# Reading a Nanobody's Interface with a Peptidyl-Prolyl Isomerase

The target was a peptidyl-prolyl cis-trans isomerase, a member of a family of enzymes that speed the flipping of peptide bonds next to proline. The binder was a nanobody, a single antibody domain that reaches its target mainly through three loops, CDR1, CDR2 and CDR3. Structures and binding changes alike are a computational model's predictions; nobody observed them in an experiment.

Target sequence: MTDQVQKEYIKVETKYGNVFFEFFEQDAPKHVAAFKKLTKDGFYNGLVFHRVVSDFVAQTGDPTGTGTGGPGYNLKAEFNDRPHVRGALGMARAGHPDSAGSQFYFVLKDARFLDHEYTVFGQVVKGMEVVDQIVQGDKMDKVTLVTEID

Starting nanobody: EVQLVESGGGLVQPGGSLRLSCAASGVTFSTYTMGWFRQAPGKGREFVATHMRYSSGSRTNYADSVKGRFTISRDNAGNSVYLQMNSLRAEDTAVYYCLFLKYDGGGPSPSDIYWGQGTQVTVSS

Predicted complex (target, then binder):
């Protein structure tokens, strides 16, 4: 008898409330696995939204807060058919397509011109109104894997 | 400033072929994507095909609806891309827009995107 596999979500705690997003494991399996690992290690706790562009993206996940940092490794691109619609999660990268690391962004407004140029790995399922309040310099107070959305 | 000029659109019967061209001028970046999006009446712009250029290679991608029928290519010396469209269907009728997307920072930016004026493709019997 095997245990039932439970779906995992990310819970992001901010001063405005909580954000929950789901993963697209089939579309971006290596990116999702890396994100889960960094989350379990506490890597994302306390990191700032170092770049927020109105009606476009809120970007975070850089331990240095400068836009140039990462986890010490790169991920190969997993470009896929998931669209950059409001609430999508994309992996930031440098010019090389295989240069994603730990930085990611929330899509604030549909940006379909990014489709197939950046890896989409998830989608906000609750708290998009919290994401809308984020400004540059705000923090992810705590980032955890959870199995229930509250 | 990057400027894009599309050409090659027109009227064609189902099953026919067309070749679109897009020439980019003002390119000062070594890593960029050029490609094609299309917009049918009453719909948003949708992905068709892209050619990404980077320091150690290149990468192409196609929408599922055009795989095996459309081929994107670029010239080796210039900043032009071509879309060879074979086995055209009525559903391919749209304005086709050239895209130029640059990569000179740590993530997506609104200033990374350039669009052409569009060229009409009409597939009708």
């Amino acid at each position: 008898m095997t245990d039932q596999v439970q779906k995992e979500y990310i819970k992001v705690e901010t001063k405005y409330g909580n954000v929950f997003f789901e993963f697209f494991e089939q579309d971006a399996p290596k990116h999702v696995a890396a994100f889960k690992k960094l989350t379990k290690d506490g890597f994302y706790n306390g990191l700032v939204f170092h770049r927020v562009v109105s009606d476009f993206v809120a970007q975070t996940g850089d331990p240095t807060g400068t836009g140039t940092g990462g986890p010490g490794y790169n991920l190969k691109a997993e470009f896929n058919d998931r669209p950059h619609v409001r609430g999508a999660l994309g992996m930031a990268r440098a010019g090389h397509p295989d240069s994603a690391g730990s930085q990611f962004y929330f899509v604030l407004k549909d940006a379909r011109f990014l489709d197939h140029e950046y890896t989409v790995f998830g989608q906000v399922v609750k708290g998009m109104e919290v994401v809308d309040q984020i400004v540059q310099g705000d923090k992810m107070d705590k980032v955890t894997l959870v199995t229930e959305i509250d | 400033e990057v400027q894009l000029v599309e050409s090659g659109g027109g009227l064609v019967q189902p099953g026919g072929s067309l070749r679109l061209s897009c020439a980019a001028s003002g390119v000062t970046f070594s890593t960029y994507t050029m490609g094609w999006f299309r917009q049918a009446p009453g719909k948003g712009r949708e992905f068709v095909a892209t050619h990404m250029r980077y320091s150690s290679g290149s990468r192409t991608n196609y929408a599922d609806s055009v795989k095996g029928r459309f081929t994107i290519s670029r010239d080796n010396a210039g900043n032009s891309v071509y879309l060879q469209m074979n086995s055209l269907r009525a559903e391919d009728t749209a304005v086709y827009y050239c895209l130029f997307l640059k990569y000179d920072g740590g993530g997506p930016s609104p200033s990374d995107i350039y669009w052409g004026q569009g060229t009409q493709v009409t597939v009708s019997s």

Residues are numbered sequentially along each chain, not by an antibody scheme.

## How the starting design sat

In the starting model, all three loops touched the target. From CDR1, the binder's Thr33 hydrogen-bonded to target Glu117. From CDR2, Met52 lay against target Phe79, Arg93 and Pro97, Tyr54 covered His96 and Pro97, and Arg59 formed a salt bridge with Asp98. CDR3 did the most: its Tyr103 hydrogen-bonded to target Arg93 and Glu117, while Pro108 sat among Phe56, Tyr105, Leu114 and Tyr118. Each mutant below was built on the running best, which gave way only to a mutant predicted to bind better.

## CDR2's Tyr54 and its surroundings

When Y54D/G105R was modeled, with one mutation in CDR2 and one in CDR3, the complex with the target was strongly destabilized. Tyr54 had covered target His96 and Pro97, while Gly105 had only grazed Arg93 and Ala94. Neither new side chain could be placed with confidence, so the contacts don't explain the result. Losing an aromatic ring beside Pro97 may have contributed, but the two mutations were not separated. The starting design remained the running best.

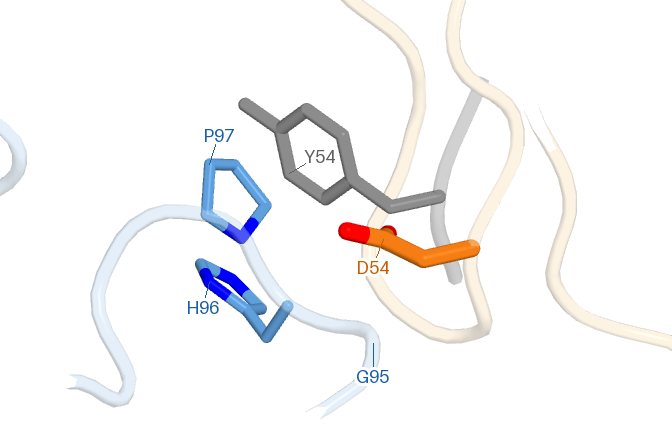
Y54D in close-up, with the old side chain in gray, the new one in orange and target residues Gly95, His96 and Pro97 in blue. Here and below, any dashes link polar atoms that lie close in one sampled model; the discussion ignores those that don't recur across predictions.

The predicted binding verdict on T33Y/Y54L, which paired a CDR1 mutation with another at Tyr54, was much worse. Thr33 had hydrogen-bonded to target Glu117, and Tyr54 had again rested on His96 and Pro97. The model gave no reliable position for either replacement, so any reason is tentative; a bulky tyrosine at 33 may have been hard to fit. The running best was unchanged.

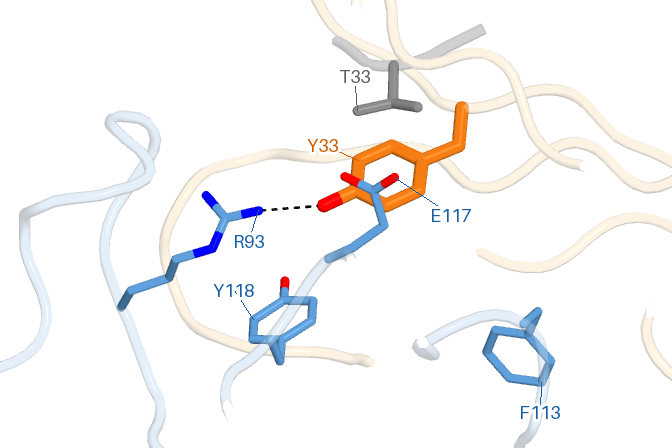
T33Y in close-up, with target residues Arg93, Phe113, Glu117 and Tyr118.

## Along CDR3

Think of S109F, a single mutation in CDR3, as a predicted downgrade to binding. The binder's Ser109 had made only slight contact with target Arg51 and Phe56. The larger phenylalanine had no dependable modeled position, so the contacts leave the loss unexplained. The starting design stayed in place.

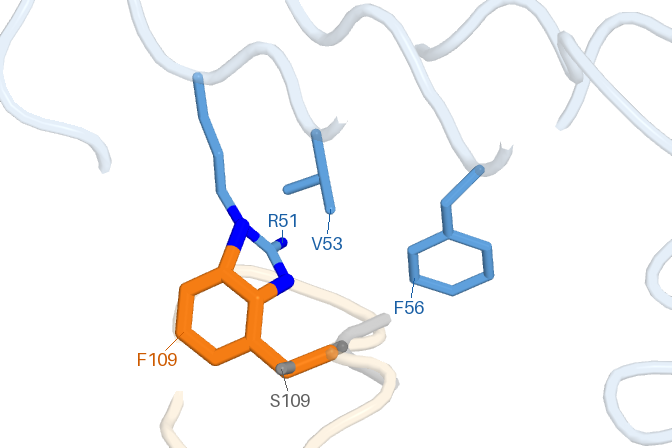
S109F in close-up, with target residues Arg51, Val53 and Phe56.

With L101R/I113V, both in CDR3, the binder was predicted to hold the target more firmly. Leu101 had merely lain against target Glu117. Arg101 formed a salt bridge with that residue, and its side chain also hydrogen-bonded to the backbone of Phe113. Val113 kept the contact with target Phe113 that Ile113 had made, although the binder's Tyr103 came away from Tyr118. Pairing a positive charge with Glu117 probably helped, but the two mutations were never tested apart. Both were carried forward in the new running best.

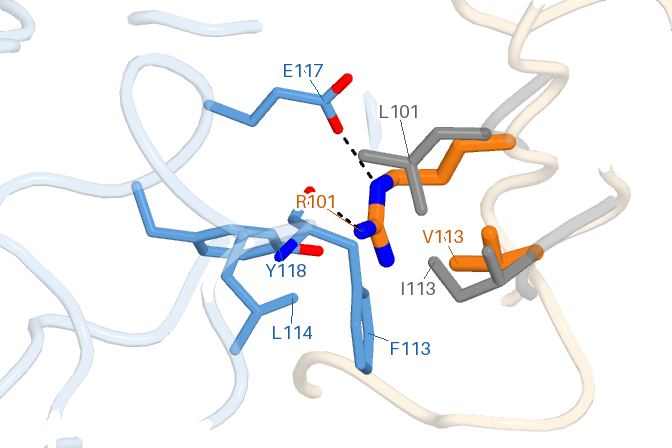
L101R and I113V in close-up, with target residues Phe113, Leu114, Glu117 and Tyr118.

When G106Y was put into the binder's CDR3, predicted affinity for the target rose sharply. Gly106 had offered only a backbone hydrogen bond to target Gln59. Tyr106 kept that bond and laid its side chain against Ala92, Arg93, Ala94 and Gln103, while also hydrogen-bonding to the backbone of Ser99 and Gly101. The neighboring Gly107 gained a backbone-to-backbone hydrogen bond with Arg93. A tyrosine can both pack and hydrogen-bond, which likely explains the gain. G106Y joined the running best.

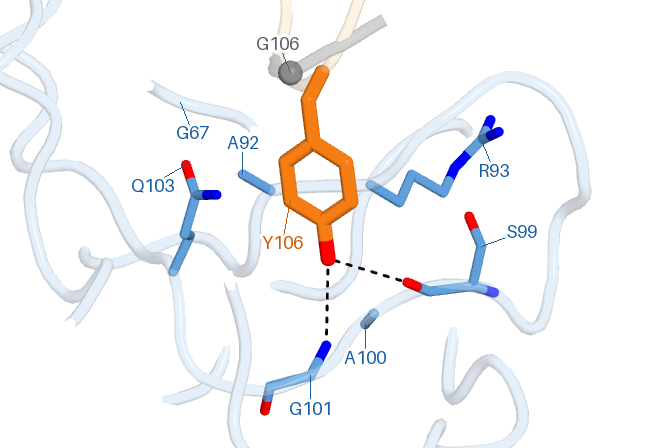
G106Y in close-up, with target residues Gly67, Ala92, Arg93, Ser99, Ala100, Gly101 and Gln103.

The predicted affinity conferred by Y106W/P108V, again in CDR3, trailed that of the running best. Trp106 still packed against target Arg93, Ala94 and Gln103, and it reached Thr68, but the hydrogen bonds to Gln59, Ser99 and Gly101 were gone. Val108 kept all of Pro108's listed contacts. Tryptophan lacks tyrosine's hydroxyl, a plausible source of the loss, though the pair leaves this unproven. The running best kept Tyr106 and Pro108.

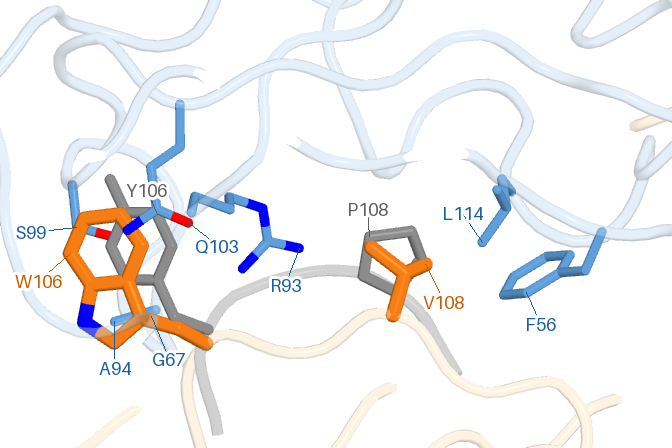
Y106W and P108V in close-up, with target residues Phe56, Gly67, Arg93, Ala94, Ser99, Gln103 and Leu114.

When G107W/S109W was modeled, the complex with the target was destabilized. Trp107 packed on target His50, Arg51 and Gly67, and Trp109 on Val53. In exchange, residue 107 lost its backbone hydrogen bond with Arg93, Tyr106 lost its bond to the Gly101 backbone, and Pro108 came off Tyr105. Two large side chains may have disturbed contacts that were already working. Neither mutation was kept.

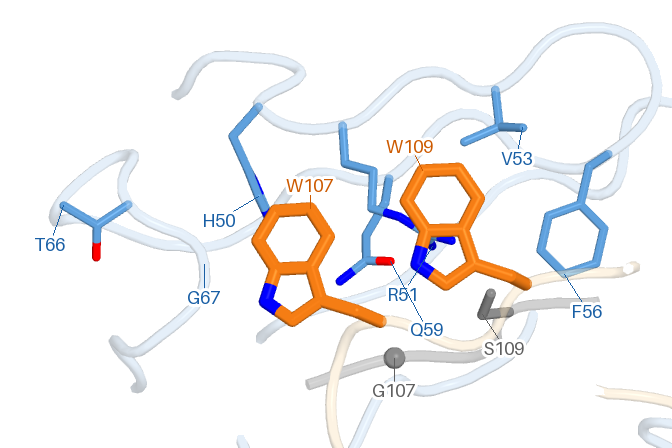
G107W and S109W in close-up, with target residues His50, Arg51, Val53, Phe56, Gln59, Thr66 and Gly67.

For Y103S/G107S, two more CDR3 mutations, the predicted binding verdict was worse. Tyr103 had packed on target Arg93 and Gly95 and hydrogen-bonded to Arg93 and Glu117; Ser103 only brushed the first two. Ser107 packed on Arg51 but lost the backbone bond with Arg93. Serine is probably too small to replace Tyr103, although the change at 107 may share the blame. The running best stood.

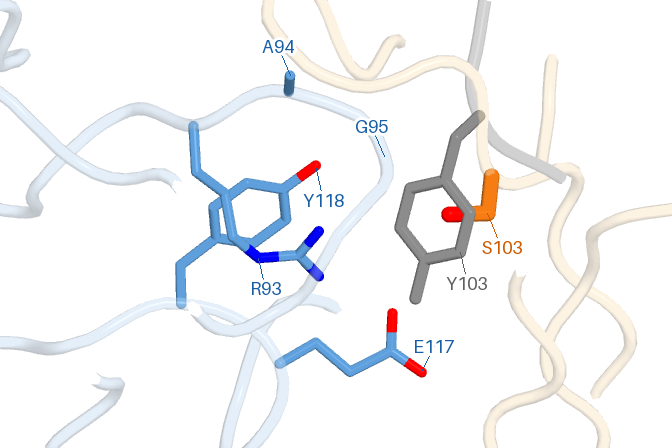
Y103S in close-up, with target residues Arg93, Ala94, Gly95, Glu117 and Tyr118.

## CDR2 and the charged residues it faces

Think of R59H/Y103R, one mutation in CDR2 and one in CDR3, as a predicted downgrade to binding. His59 stayed against target Phe79 and Pro97 but lost Arg59's salt bridge with Asp98. Arg103 found hydrogen bonds to Tyr118 and the Ala94 backbone, yet it sat near Arg93, which is also positive. That repulsion and the missing salt bridge are both likely costs, and the pair cannot rank them. Arg59 and Tyr103 stayed.

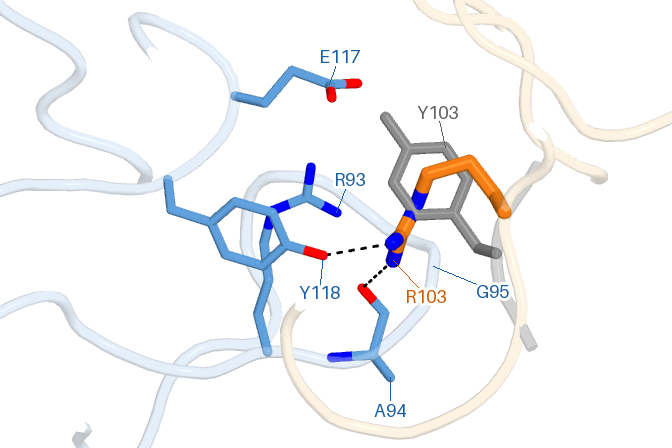
Y103R in close-up, with target residues Arg93, Ala94, Gly95, Glu117 and Tyr118.

With R59F/P110I, in CDR2 and CDR3, the binder was predicted to hold the target much less firmly. Phe59 packed on target Phe79 but gave up Pro97 and the salt bridge with Asp98. Ile110 still met Phe56, as Pro110 had. Elsewhere, the binder's Met52 came away from Phe79 and Glu117. An uncharged ring cannot pair with Asp98, which may account for part of the loss. The running best was unchanged.

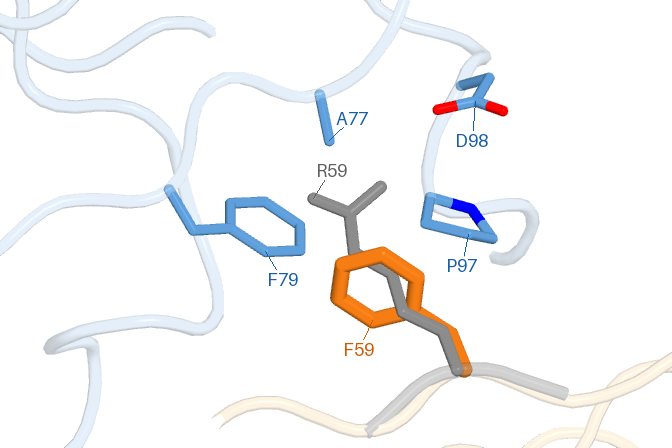
R59F in close-up, with target residues Ala77, Phe79, Pro97 and Asp98.

When M52E was put into CDR2, predicted affinity for the target fell. Met52 had packed on target Phe79, Pro97 and Glu117. Glu52 gained a salt bridge with Arg93 and kept Pro97, but it lost Phe79 and placed a negative charge near Glu117. The binder's Arg101 also lost its salt bridge with Glu117. A second acid beside Glu117 was probably unfavorable. Met52 was retained.

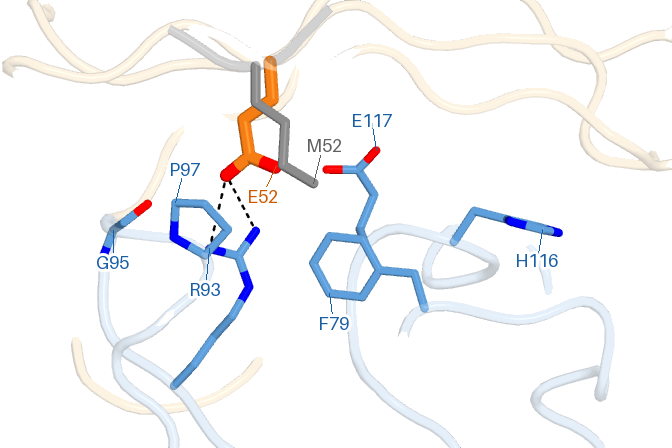
M52E in close-up, with target residues Phe79, Arg93, Gly95, Pro97, His116 and Glu117.

The predicted affinity conferred by T33S/S56G, in CDR1 and CDR2, exceeded that of the running best. Thr33 had by then only skimmed target Glu117; Ser33 hydrogen-bonded to it. Gly56 gave up Ser56's hydrogen bond to His96, while the binder's Asn61 gained one to His116. The smaller serine may have suited Glu117 better, but the share due to each mutation is unknown. Both entered the running best.

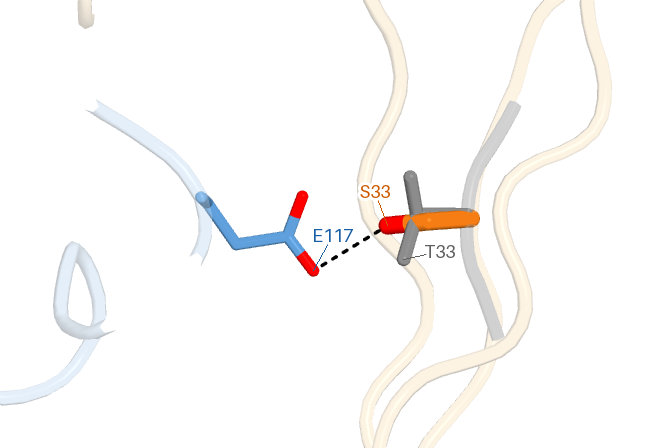
T33S in close-up, with target residue Glu117.

## CDR3 again, and its neighbors

When G107F was modeled in CDR3, the complex with the target was destabilized. Phe107 packed widely, touching target residues from Arg51 and Phe56 to Leu114 and Tyr118. But residue 107 lost its backbone bond with Arg93, Tyr106 lost its bonds to Gln59 and the Gly101 backbone, and Pro108 left Phe56. The bulky ring probably cost more in disturbed neighbors than it gained in contact. Gly107 stayed.

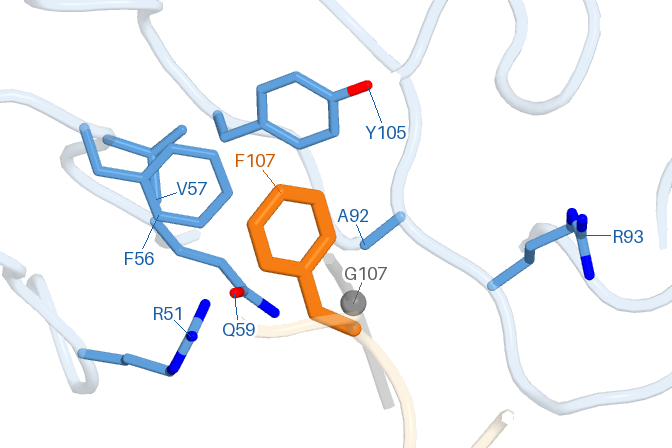
G107F in close-up, with target residues Arg51, Phe56, Val57, Gln59, Ala92, Arg93 and Tyr105.

The predicted binding verdict on Y54R/Y106W, in CDR2 and CDR3, was much worse. Arg54 made a salt bridge with target Asp98 but left His96 and Pro97. Trp106 packed on Gly67, Arg93, Ala94 and Gln103 without Tyr106's hydrogen bonds to Gln59, Ser99 and Gly101. Lost aromatic packing at 54 and lost hydrogen bonding at 106 are both plausible causes. Both tyrosines remained in the running best.

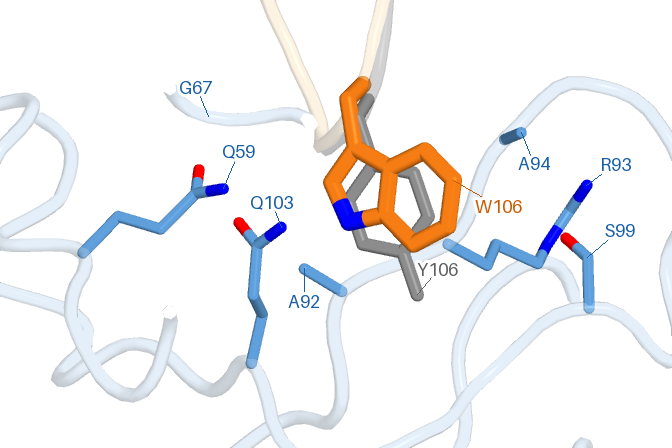
Y106W in close-up, with target residues Gln59, Gly67, Ala92, Arg93, Ala94, Ser99 and Gln103.

Think of D112N, in CDR3, as a predicted neutral mutation for binding. Asp112 had only skimmed target Tyr118, and Asn112 made no steady contact at all. With so little at stake there, removing the charge probably mattered little. The running best kept Asp112.

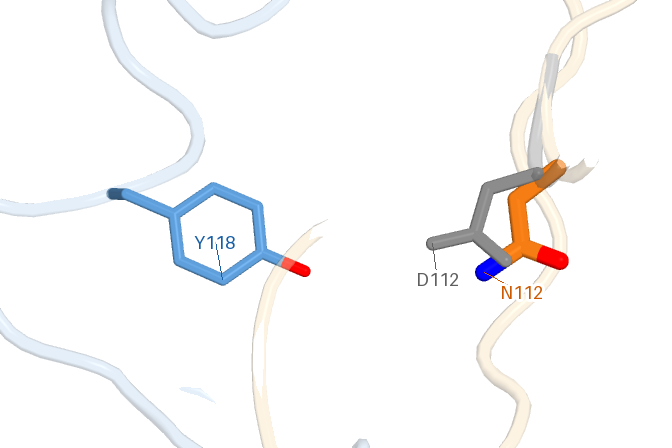
D112N in close-up, with target residue Tyr118.

With S33L/P108I, in CDR1 and CDR3, the binder was predicted to hold the target far less firmly. Leu33 packed on target Glu117 but lost Ser33's hydrogen bond, while Ile108 kept Pro108's listed contacts. The binder's Thr31, Met52 and Asn61 also lost contacts. A greasy side chain facing an acid is a likely problem, though P108I cannot be cleared. The running best stood.

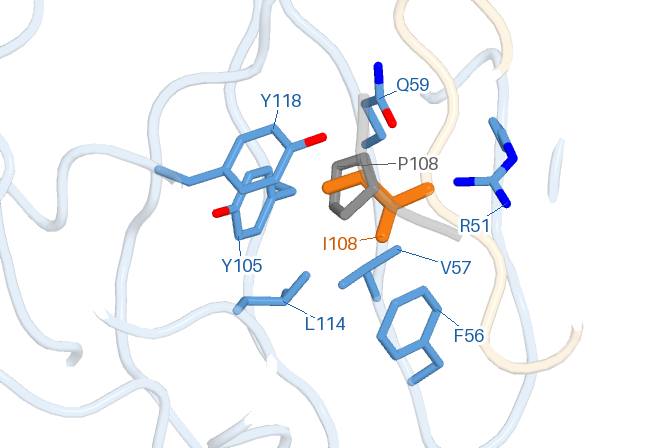
P108I in close-up, with target residues Arg51, Phe56, Val57, Gln59, Tyr105, Leu114 and Tyr118.

## The overall best

The overall best carried T33S, S56G, L101R, G106Y and I113V, and was predicted to bind far better than the starting design.

Final nanobody: EVQLVESGGGLVQPGGSLRLSCAASGVTFSTYSMGWFRQAPGKGREFVATHMRYSGGSRTNYADSVKGRFTISRDNAGNSVYLQMNSLRAEDTAVYYCLFRKYDGYGPSPSDVYWGQGTQVTVSS

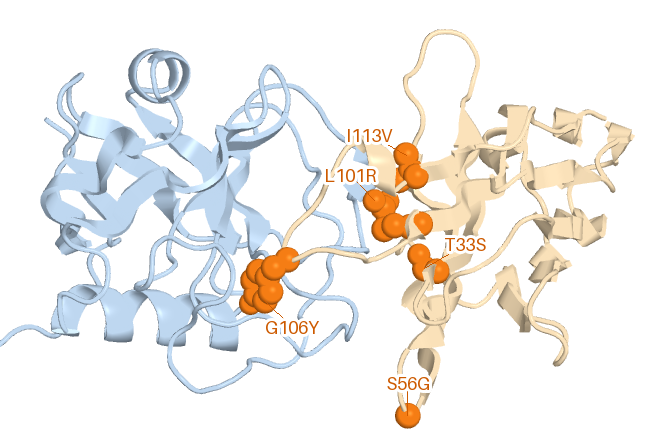
The whole final complex, with the target in pale blue, the binder in pale orange and the side chains that differ from the start as orange spheres.

## What this target wants from a binder

The predictions favor a tyrosine at binder position 106, the clearest lesson here because G106Y was modeled alone. It combines packing around target Arg93 with hydrogen bonds to the backbone of Ser99 and Gly101. Tryptophan fell short there twice, though always with a second mutation.

Target Glu117 appears to favor a positive charge or a small hydroxyl nearby: Arg101 and Ser33 both came in with predicted gains, each as part of a pair. Avoid an acid at 52, where M52E alone was predicted to hurt, and be wary of bulk at 33.

The predictions also favor keeping Tyr54 over His96 and Pro97, Arg59 opposite Asp98, and Tyr103 between Arg93 and Glu117. Every replacement at these positions lost, but always in company, so the advice is provisional. Gly107 is best left alone: phenylalanine lost by itself, and tryptophan and serine lost in pairs. At 109, avoid large aromatics. Pro108 remains an open question, since valine and isoleucine kept its contacts yet appeared only in losing pairs. Position 112 seems free to vary, at least to asparagine.